User: Which surface of the RNA-binding protein Hfq from Jannaschia sp. does this antibody Fv cover?

Target: MAENKQNLQDAFLNHVRKTKVPVTIFLINGVKLQGVITWFDNFCVLLRRDGQSQLVYKHAISTVMPAQPISLYDGEE

Starting design: VH: EVQLQQSGPELVKPGASVKISCKASGYTETFYKSNWVKQSPEKSLEWIGEMLIVTGVTTYNQNFKAKATLTVDQSSSTAYMQLKSLTSEDSAVYYCARTDIELSFMFFGPMDVWGTGTTVTVSS VL: DIQMTQSPASLSASVGATVTITCRTSENIGFFLAWYQQRQGKSPQLLVYAAKFLADGVPSRFSGSGSGTQYSLKINSLQSEDVARYYCQHSILPLSTFGGGTQLEIK

In silico complex, binder last:
């Protein structure tokens, strides 16, 4: 089950990165960040808004909320 | 094994308030997200709100903003829900539930551990 | 708000049968759907998350499927312990909504 959850997180992040769907990142302190995820690894996510990028560490993230629902087919939709 | 123990049943009069507790056990670390859910006598389920345990940040269902207040005592790993201005329509079983933090990153609301339930009966 | 329509409201089937419970949504909710089982007198338990993944300890005779606006929970080889009420749930923040539930009984 841990492998399924990790694989699903990677598929989700890859999907929003590839499709450039806007996201709202809710931080654990209640701060909200908005933009497009352009890159990620095991530890962090790169969020771009208005030509500027910021690095957000995953341990500070409560939730990544896409602007519209996500389908996790082969990612080609 | 993680368990969520809720406070016992409440029999209260209309207009009163009640505070329900939800204590986590089997943890060596702090809570993640706590949720509260109402189950009517007709068995319908309604999500009341969630609270991020680490910071106390809350999100409420609009229908419950005037009815419910969520709080946490982080030192005891105990979440609370206060219901105010009780009417007979508030008679229900109330559950607390934990959202798995790994799932909540991108999957909001899958509640992987549920509390034992607290029956609230409002009678005159 | 996203409307959740769960069908059927009640279902009776023999042990060993295959049953399907459906959940329809008023809007596309992607993979943000979960299924719960509640046995009489017990708290709900998570069966399926992200529309199709089984929670820990859930027998493989359960399966979830669907996407977009229509989702299904399928129970193969129905067992007597599967008598319960089943709920779907969407979880698109900041709001979560449950379906009306399906009561499953054994003939």
């Amino acid at each position: 089950m841990a492998e399924n959850k990790q694989n699903l997180q990677d598929a989700f992040l890859n999907h929003v990165r590839k499709t450039k769907v806007p996201v709202t990142i809710f931080l654990i302190n209640g701060v909200k960040l908005q933009g497009v995820i352009t890159w990620f690894d095991n530890f962090c996510v790169l969020l771009r808004r208005d030509g500027q990028s910021q690095l957000v560490y995953k341990h500070a993230i409560s939730t990544v909320m896409p602007a519209q629902p996500i389908s996790l087919y082969d990612g080609e939709e | 094994e993680v368990q969520l123990q809720q406070s016992g049943p409440e029999l209260v009069k209309p207009g009163a308030s009640v505070k329900i507790s939800c204590k986590a056990s089997g943890y060596t670390e702090t809570f993640y997200k706590s949720n509260w859910v109402k189950q009517s006598p007709e068995k319908s389920l309604e999500w009341i709100g969630e609270m991020l345990i680490v910071t106390g940040v809350t999100t409420y269902n609009q229908n419950f903003k005037a009815k419910a207040t969520l709080t946490v005592d982080q030192s005891s790993s105990t979440a609370y829900m206060q219901l105010k201005s009780l009417t007979s329509e508030d008679s229900a079983v109330y559950y607390c539930a934990r959202t798995d933090i790994e799932l909540s990153f991108m999957f909001f609301g899958p509640m992987d551990v549920w509390g034992t339930g607290t029956t609230v009966t409002v009678s005159s | 708000d996203i409307q959740m329509t769960q069908s059927p409201a009640s279902l009776s089937a023999s042990v060993g049968a295959t049953v399907t419970i459906t959940c329809r949504t008023s809007e596309n909710i992607g993979f943000f759907l979960a299924w719960y089982q509640q046995r009489q007198g017990k708290s709900p338990q998570l069966l399926v998350y992200a529309a199709k993944f089984l929670a820990d300890g859930v027998p493989s005779r359960f399966s979830g499927s669907g996407s977009g606006t229509q989702y299904s929970l399928k129970i193969n080889s129905l067992q007597s312990e599967d008598v319960a009420r089943y709920y779907c749930q969407h979880s698109i923040l900041p709001l979560s909504t449950f379906g009306g539930g399906t009561q499953l009984e054994i003939k």

Reply: It covers Hfq's helix from Lys5 to Leu13, the strand from Thr63 to Met65, and loops around Ile28 and Ile70. Binder residues are marked VH or VL and numbered sequentially along each chain. Every structure and effect on binding here comes from computation, with outcomes judged by an interface score rather than an experiment. Each trial is compared with the incumbent, the best design so far.

User: What happens with VH phenylalanine 105 to tyrosine?

Reply: It is predicted to be harmful. In CDR-H3, the original ring nestles among Hfq's Gln9, Leu13, Lys58, Ile61 and Val64, and its backbone hydrogen-bonds to that of Val64. The variant has no reliable pose, perhaps because this largely nonpolar pocket cannot accommodate a hydroxyl.

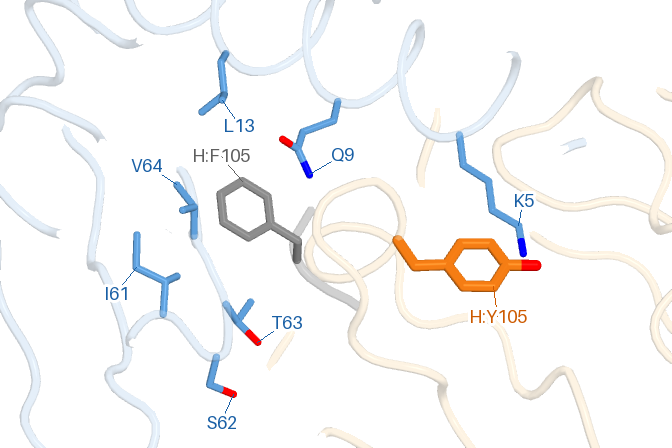
VH phenylalanine 105 to tyrosine, overlaid on the earlier pose near Hfq's Gln9, Leu13, Ile61 and Val64, with the old side chain gray, the new orange and target residues blue. Dashes in these pictures mark polar contacts in a single prediction; the discussion ignores those that don't recur across predictions.

User: And VH phenylalanine 108 to glycine?

Reply: The variant is inferior by the score. This CDR-H3 ring covers Hfq's Thr63, Val64 and Met65. Glycine probably bares that strand and loosens the loop, though the new pose is uncertain.

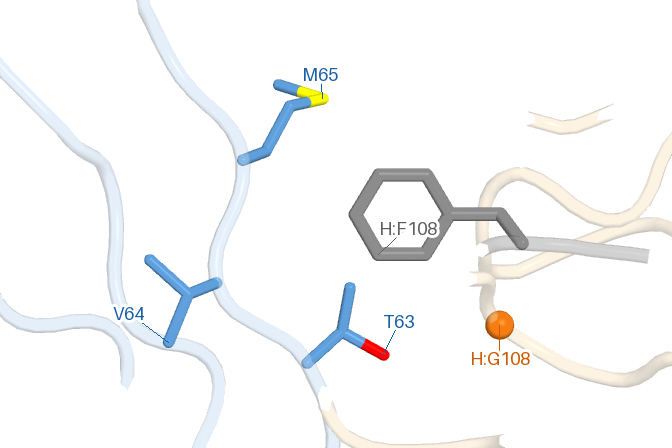
VH phenylalanine 108 to glycine, with Hfq's Thr63, Val64 and Met65.

User: How about VH leucine 103 to valine?

Reply: A weaker binder is expected. This CDR-H3 leucine rests against Hfq's Lys5. No dependable pose emerges with valine, which may be too short to make that contact.

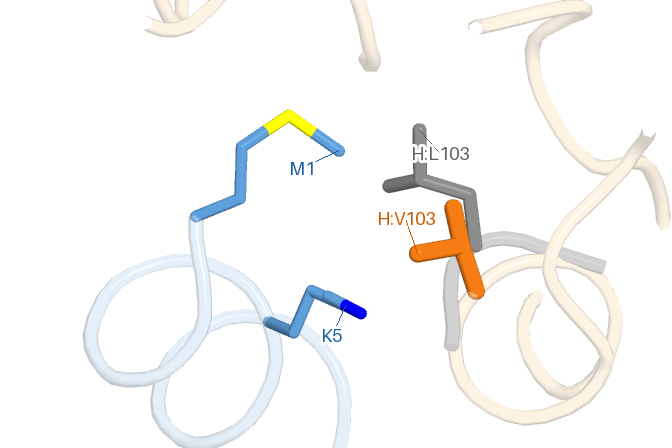
VH leucine 103 to valine, with Hfq's Met1 and Lys5.

User: What does VL alanine 50 to phenylalanine do?

Reply: It is predicted to be damaging. The alanine, in CDR-L2, just grazes Hfq's Leu8. A ring might crowd that spot, but the variant's placement is unresolved.

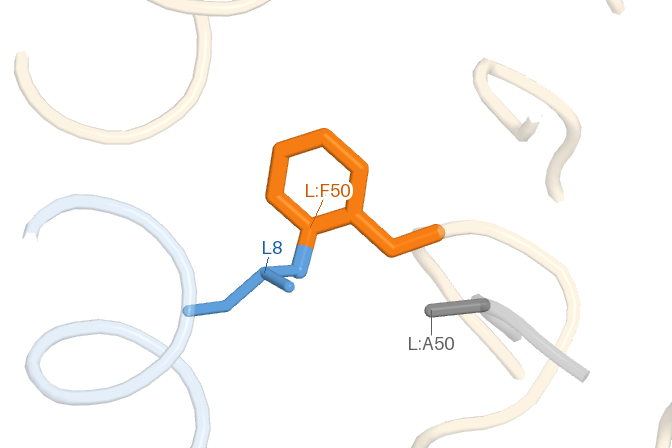
VL alanine 50 to phenylalanine, with Hfq's Leu8.

User: What about VH leucine 103 to glutamate?

Reply: This swap is predicted to be harmful. Glutamate could in principle pair with Hfq's Lys5, yet no credible pose appears. Together with valine, this suggests the position needs both leucine's reach and its nonpolar surface.

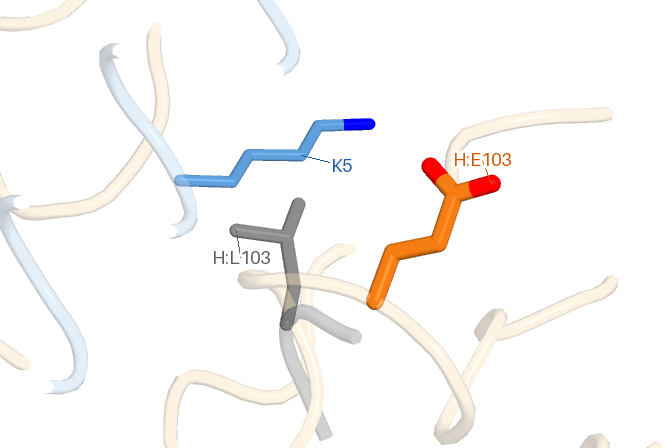
VH leucine 103 to glutamate, overlaid on the earlier pose beside Hfq's Lys5.

User: And VH leucine 52 to aspartate?

Reply: It is inferior by the score. This CDR-H2 leucine leans on Hfq's Ile28. Aspartate, whose pose is uncertain, changes both shape and charge, and probably makes a poor neighbor for that hydrocarbon side chain.

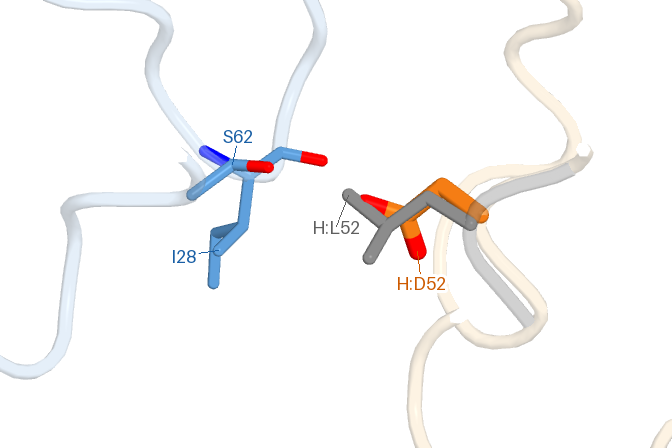
VH leucine 52 to aspartate, overlaid on the earlier pose near Hfq's Ile28 and Ser62.

User: How does VL alanine 55 to aspartate fare?

Reply: The variant is expected to be a weaker binder. This CDR-L2 alanine has no consistent contact with Hfq, and the variant lacks a reliable pose, so contacts leave the result unexplained.

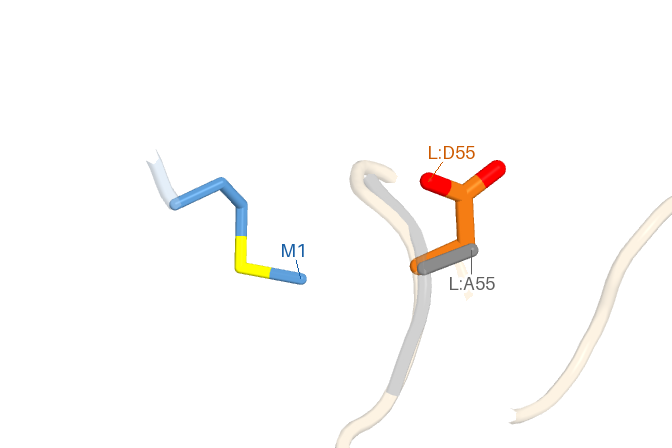
VL alanine 55 to aspartate, overlaid on the earlier pose near Hfq's Met1.

User: What about VH lysine 33 to arginine?

Reply: It is predicted to be highly advantageous, and the variant becomes the incumbent. Both side chains hydrogen-bond from CDR-H1 to Hfq's Thr63, but arginine's longer reach and broad guanidinium group may offer better geometry.

Elsewhere, VH Glu102 gains contact with Hfq's Met1, and VH Phe107 with Hfq's Phe12. VH Leu52 leaves Hfq's Ile28, VH Thr55 loses its hydrogen bond to that residue's backbone, and VL Asp56 leaves Hfq's Met1. No single contact clearly explains the gain.

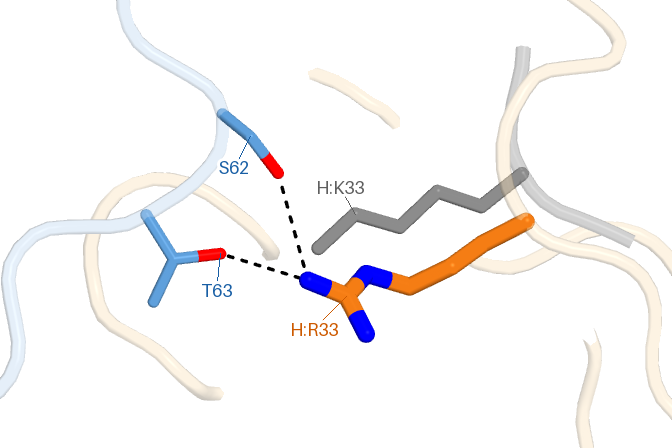
VH lysine 33 to arginine, with Hfq's Ser62 and Thr63.

User: And VH tyrosine 32 to phenylalanine?

Reply: A much weaker binder is expected. In the incumbent, this CDR-H1 tyrosine lies against Hfq's Ile28, while phenylalanine keeps no lasting target contact. The hydroxyl may help hold the ring in place.

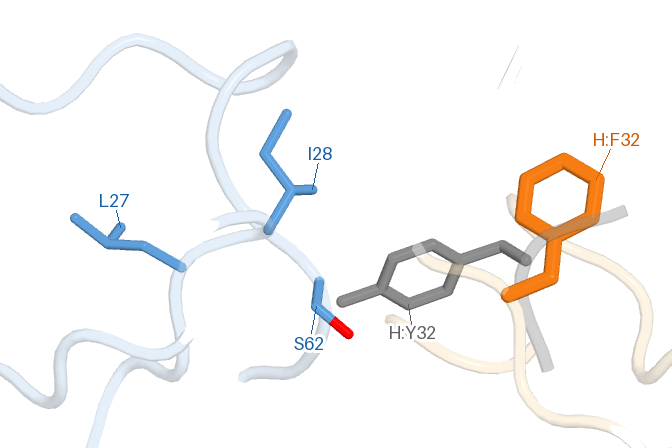
VH tyrosine 32 to phenylalanine, with Hfq's Leu27, Ile28 and Ser62.

User: What happens with VH leucine 52 to isoleucine?

Reply: It is far inferior by the score. Isoleucine touches Hfq's Ile28, which the incumbent's leucine no longer does consistently, so contacts do not explain the loss. Given the aspartate result too, leucine's particular shape may matter.

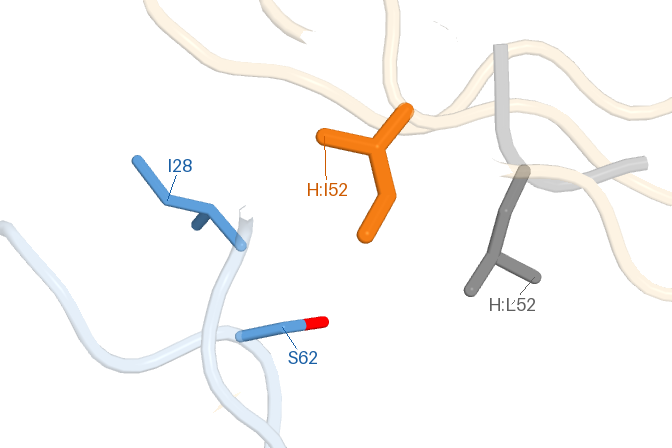
VH leucine 52 to isoleucine, with Hfq's Ile28 and Ser62.

User: How about VH glycine 109 to tyrosine?

Reply: It is predicted to be very damaging. The glycine has no regular contact with Hfq, and the variant's pose is uncertain. CDR-H3 may need glycine's small size or backbone freedom here.

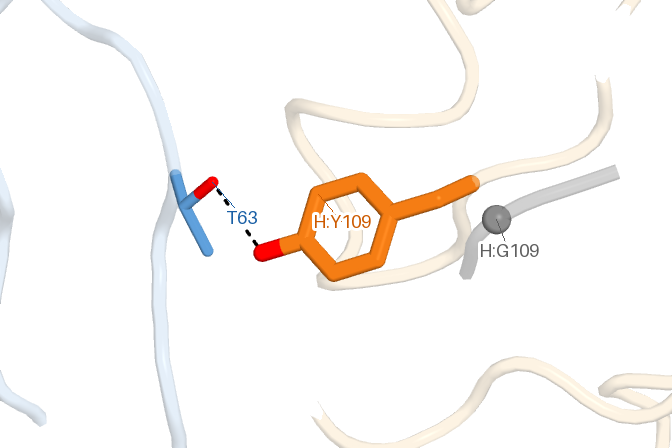
VH glycine 109 to tyrosine, with Hfq's Thr63.

User: And VL phenylalanine 32 to lysine?

Reply: This swap is predicted to be very harmful. The CDR-L1 ring only brushes Hfq's Ile70, and lysine yields no trustworthy pose. A charge may suit this nonpolar neighbor poorly, or the ring may support the binder's own loops.

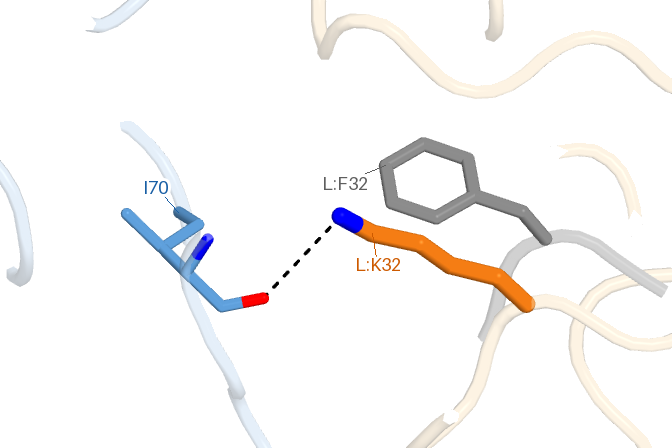
VL phenylalanine 32 to lysine, with Hfq's Ile70.

User: What does VL phenylalanine 53 to threonine do?

Reply: The variant is expected to bind far more weakly. The CDR-L2 ring sits against Asn4 and Leu8 on Hfq's helix. Small, polar threonine probably cannot cover that surface, although its pose is unresolved.

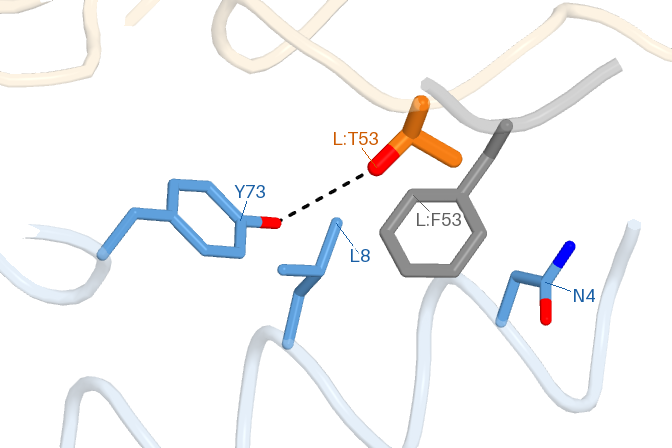
VL phenylalanine 53 to threonine, with Hfq's Asn4, Leu8 and Tyr73.

User: What about VH serine 104 to tyrosine?

Reply: It is markedly inferior by the score. The serine's backbone hydrogen-bonds to Hfq's Thr63. Tyrosine gives no reliable pose, and its bulk may keep CDR-H3 from approaching the strand so closely.

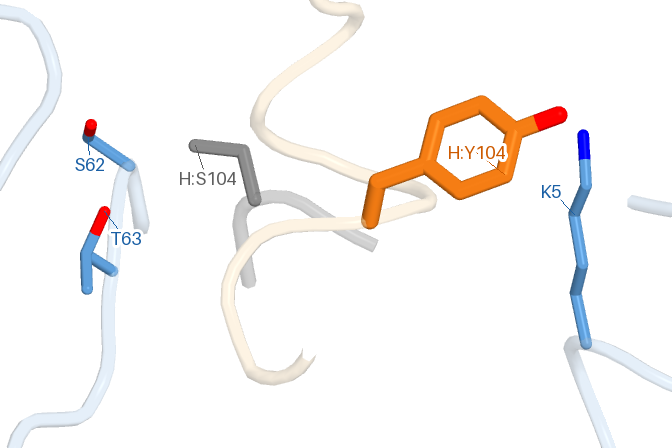
VH serine 104 to tyrosine, overlaid on the earlier pose near Hfq's Lys5, Ser62 and Thr63.

User: And VH threonine 55 to lysine?

Reply: It is predicted to be strongly damaging. This CDR-H2 threonine touches Hfq's Asn29, whereas lysine rests on Hfq's Gly30 and hydrogen-bonds to its backbone. The cost of pinning down a long, charged side chain may outweigh that bond.

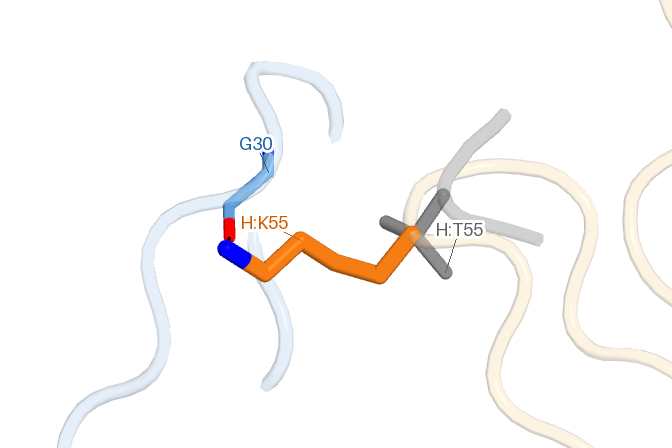
VH threonine 55 to lysine near Hfq's Gly30, with the old binder overlaid on the new pose.

User: How does VL phenylalanine 31 to proline fare?

Reply: A much weaker binder is expected. The incumbent's ring meets Hfq's Leu72 and Tyr73. Proline removes that aromatic surface and may distort CDR-L1, and the resulting pose is uncertain.

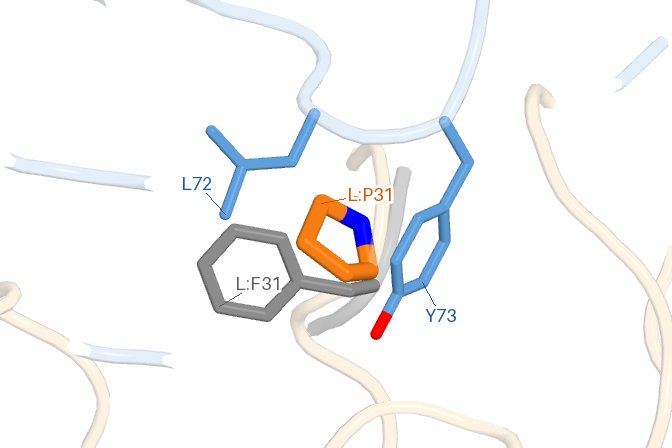
VL phenylalanine 31 to proline, with Hfq's Leu72 and Tyr73.

User: What about VL isoleucine 92 to tryptophan?

Reply: It is predicted to be helpful, and this variant takes over as the incumbent. The CDR-L3 isoleucine makes no sustained target contact, but tryptophan reaches Hfq's Pro66, Gln68 and Pro69. Its broad aromatic face plausibly suits the proline rings.

The pose also shifts. VH Leu52 and VH Thr55 touch Hfq's Ile28, and the threonine regains its hydrogen bond to that residue's backbone. VH Glu102 loses its contact with Hfq's Met1 and its salt bridge to Hfq's Lys5, while VH Phe107 leaves Hfq's Phe12.

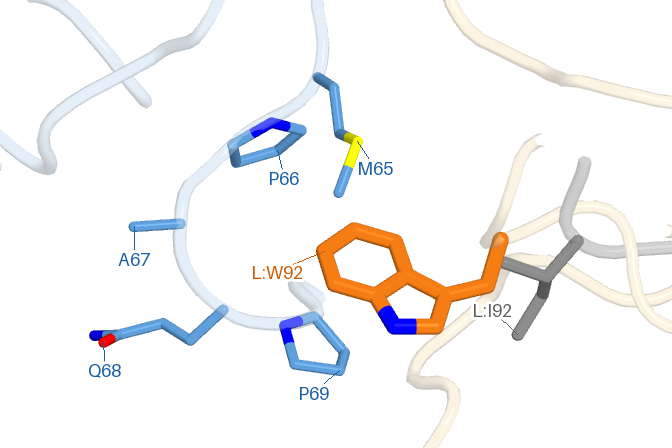
VL isoleucine 92 to tryptophan, with Hfq's Met65 through Pro69.

User: Which design is best overall?

Reply: The one combining VH lysine 33 to arginine with VL isoleucine 92 to tryptophan. It is far superior to the start by the score, and its interface is predicted with confidence.

Final design: VH: EVQLQQSGPELVKPGASVKISCKASGYTETFYRSNWVKQSPEKSLEWIGEMLIVTGVTTYNQNFKAKATLTVDQSSSTAYMQLKSLTSEDSAVYYCARTDIELSFMFFGPMDVWGTGTTVTVSS VL: DIQMTQSPASLSASVGATVTITCRTSENIGFFLAWYQQRQGKSPQLLVYAAKFLADGVPSRFSGSGSGTQYSLKINSLQSEDVARYYCQHSWLPLSTFGGGTQLEIK

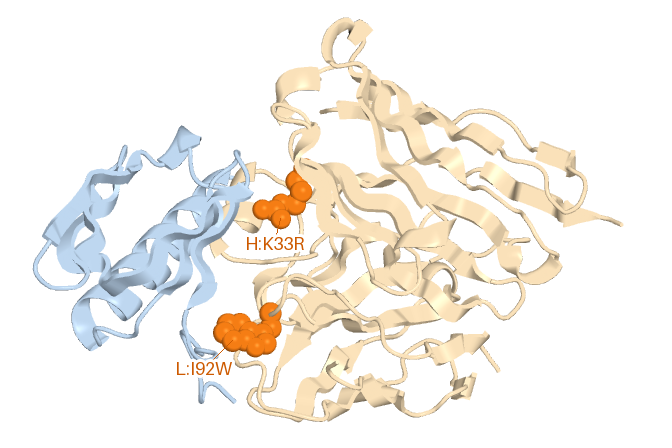
The whole final complex, with Hfq pale blue, the binder pale orange and side chains that differ from the start as orange spheres.

User: What does this target want from a binder?

Reply: The predictions favor broad nonpolar coverage with a few well-placed polar contacts. VH Phe105 fills the pocket between Hfq's helix and strand, VH Phe108 covers the strand, and VH Leu103 and VL Phe53 lie along the helix. VL Phe31, Phe32 and Trp92 supply aromatic faces for Hfq's stretch from Pro66 to Leu72.

For polar contacts, they favor arginine at VH 33, hydrogen-bonding to Hfq's Ser62 and Thr63. VH Asp100 also pairs with Hfq's Lys5, though no swap tests it. Near Hfq's loop from Ile28 to Gly30, they favor keeping VH Tyr32, Leu52 and Thr55.

They disfavor shrinking the nonpolar contacts or giving them a charge, adding a hydroxyl at VH 105, and putting rings in place of small residues at VH 104, VH 109 or VL 50. They also disfavor aspartate at VL 55 and lysine at VH 55, where even a new hydrogen bond accompanies weaker predicted binding.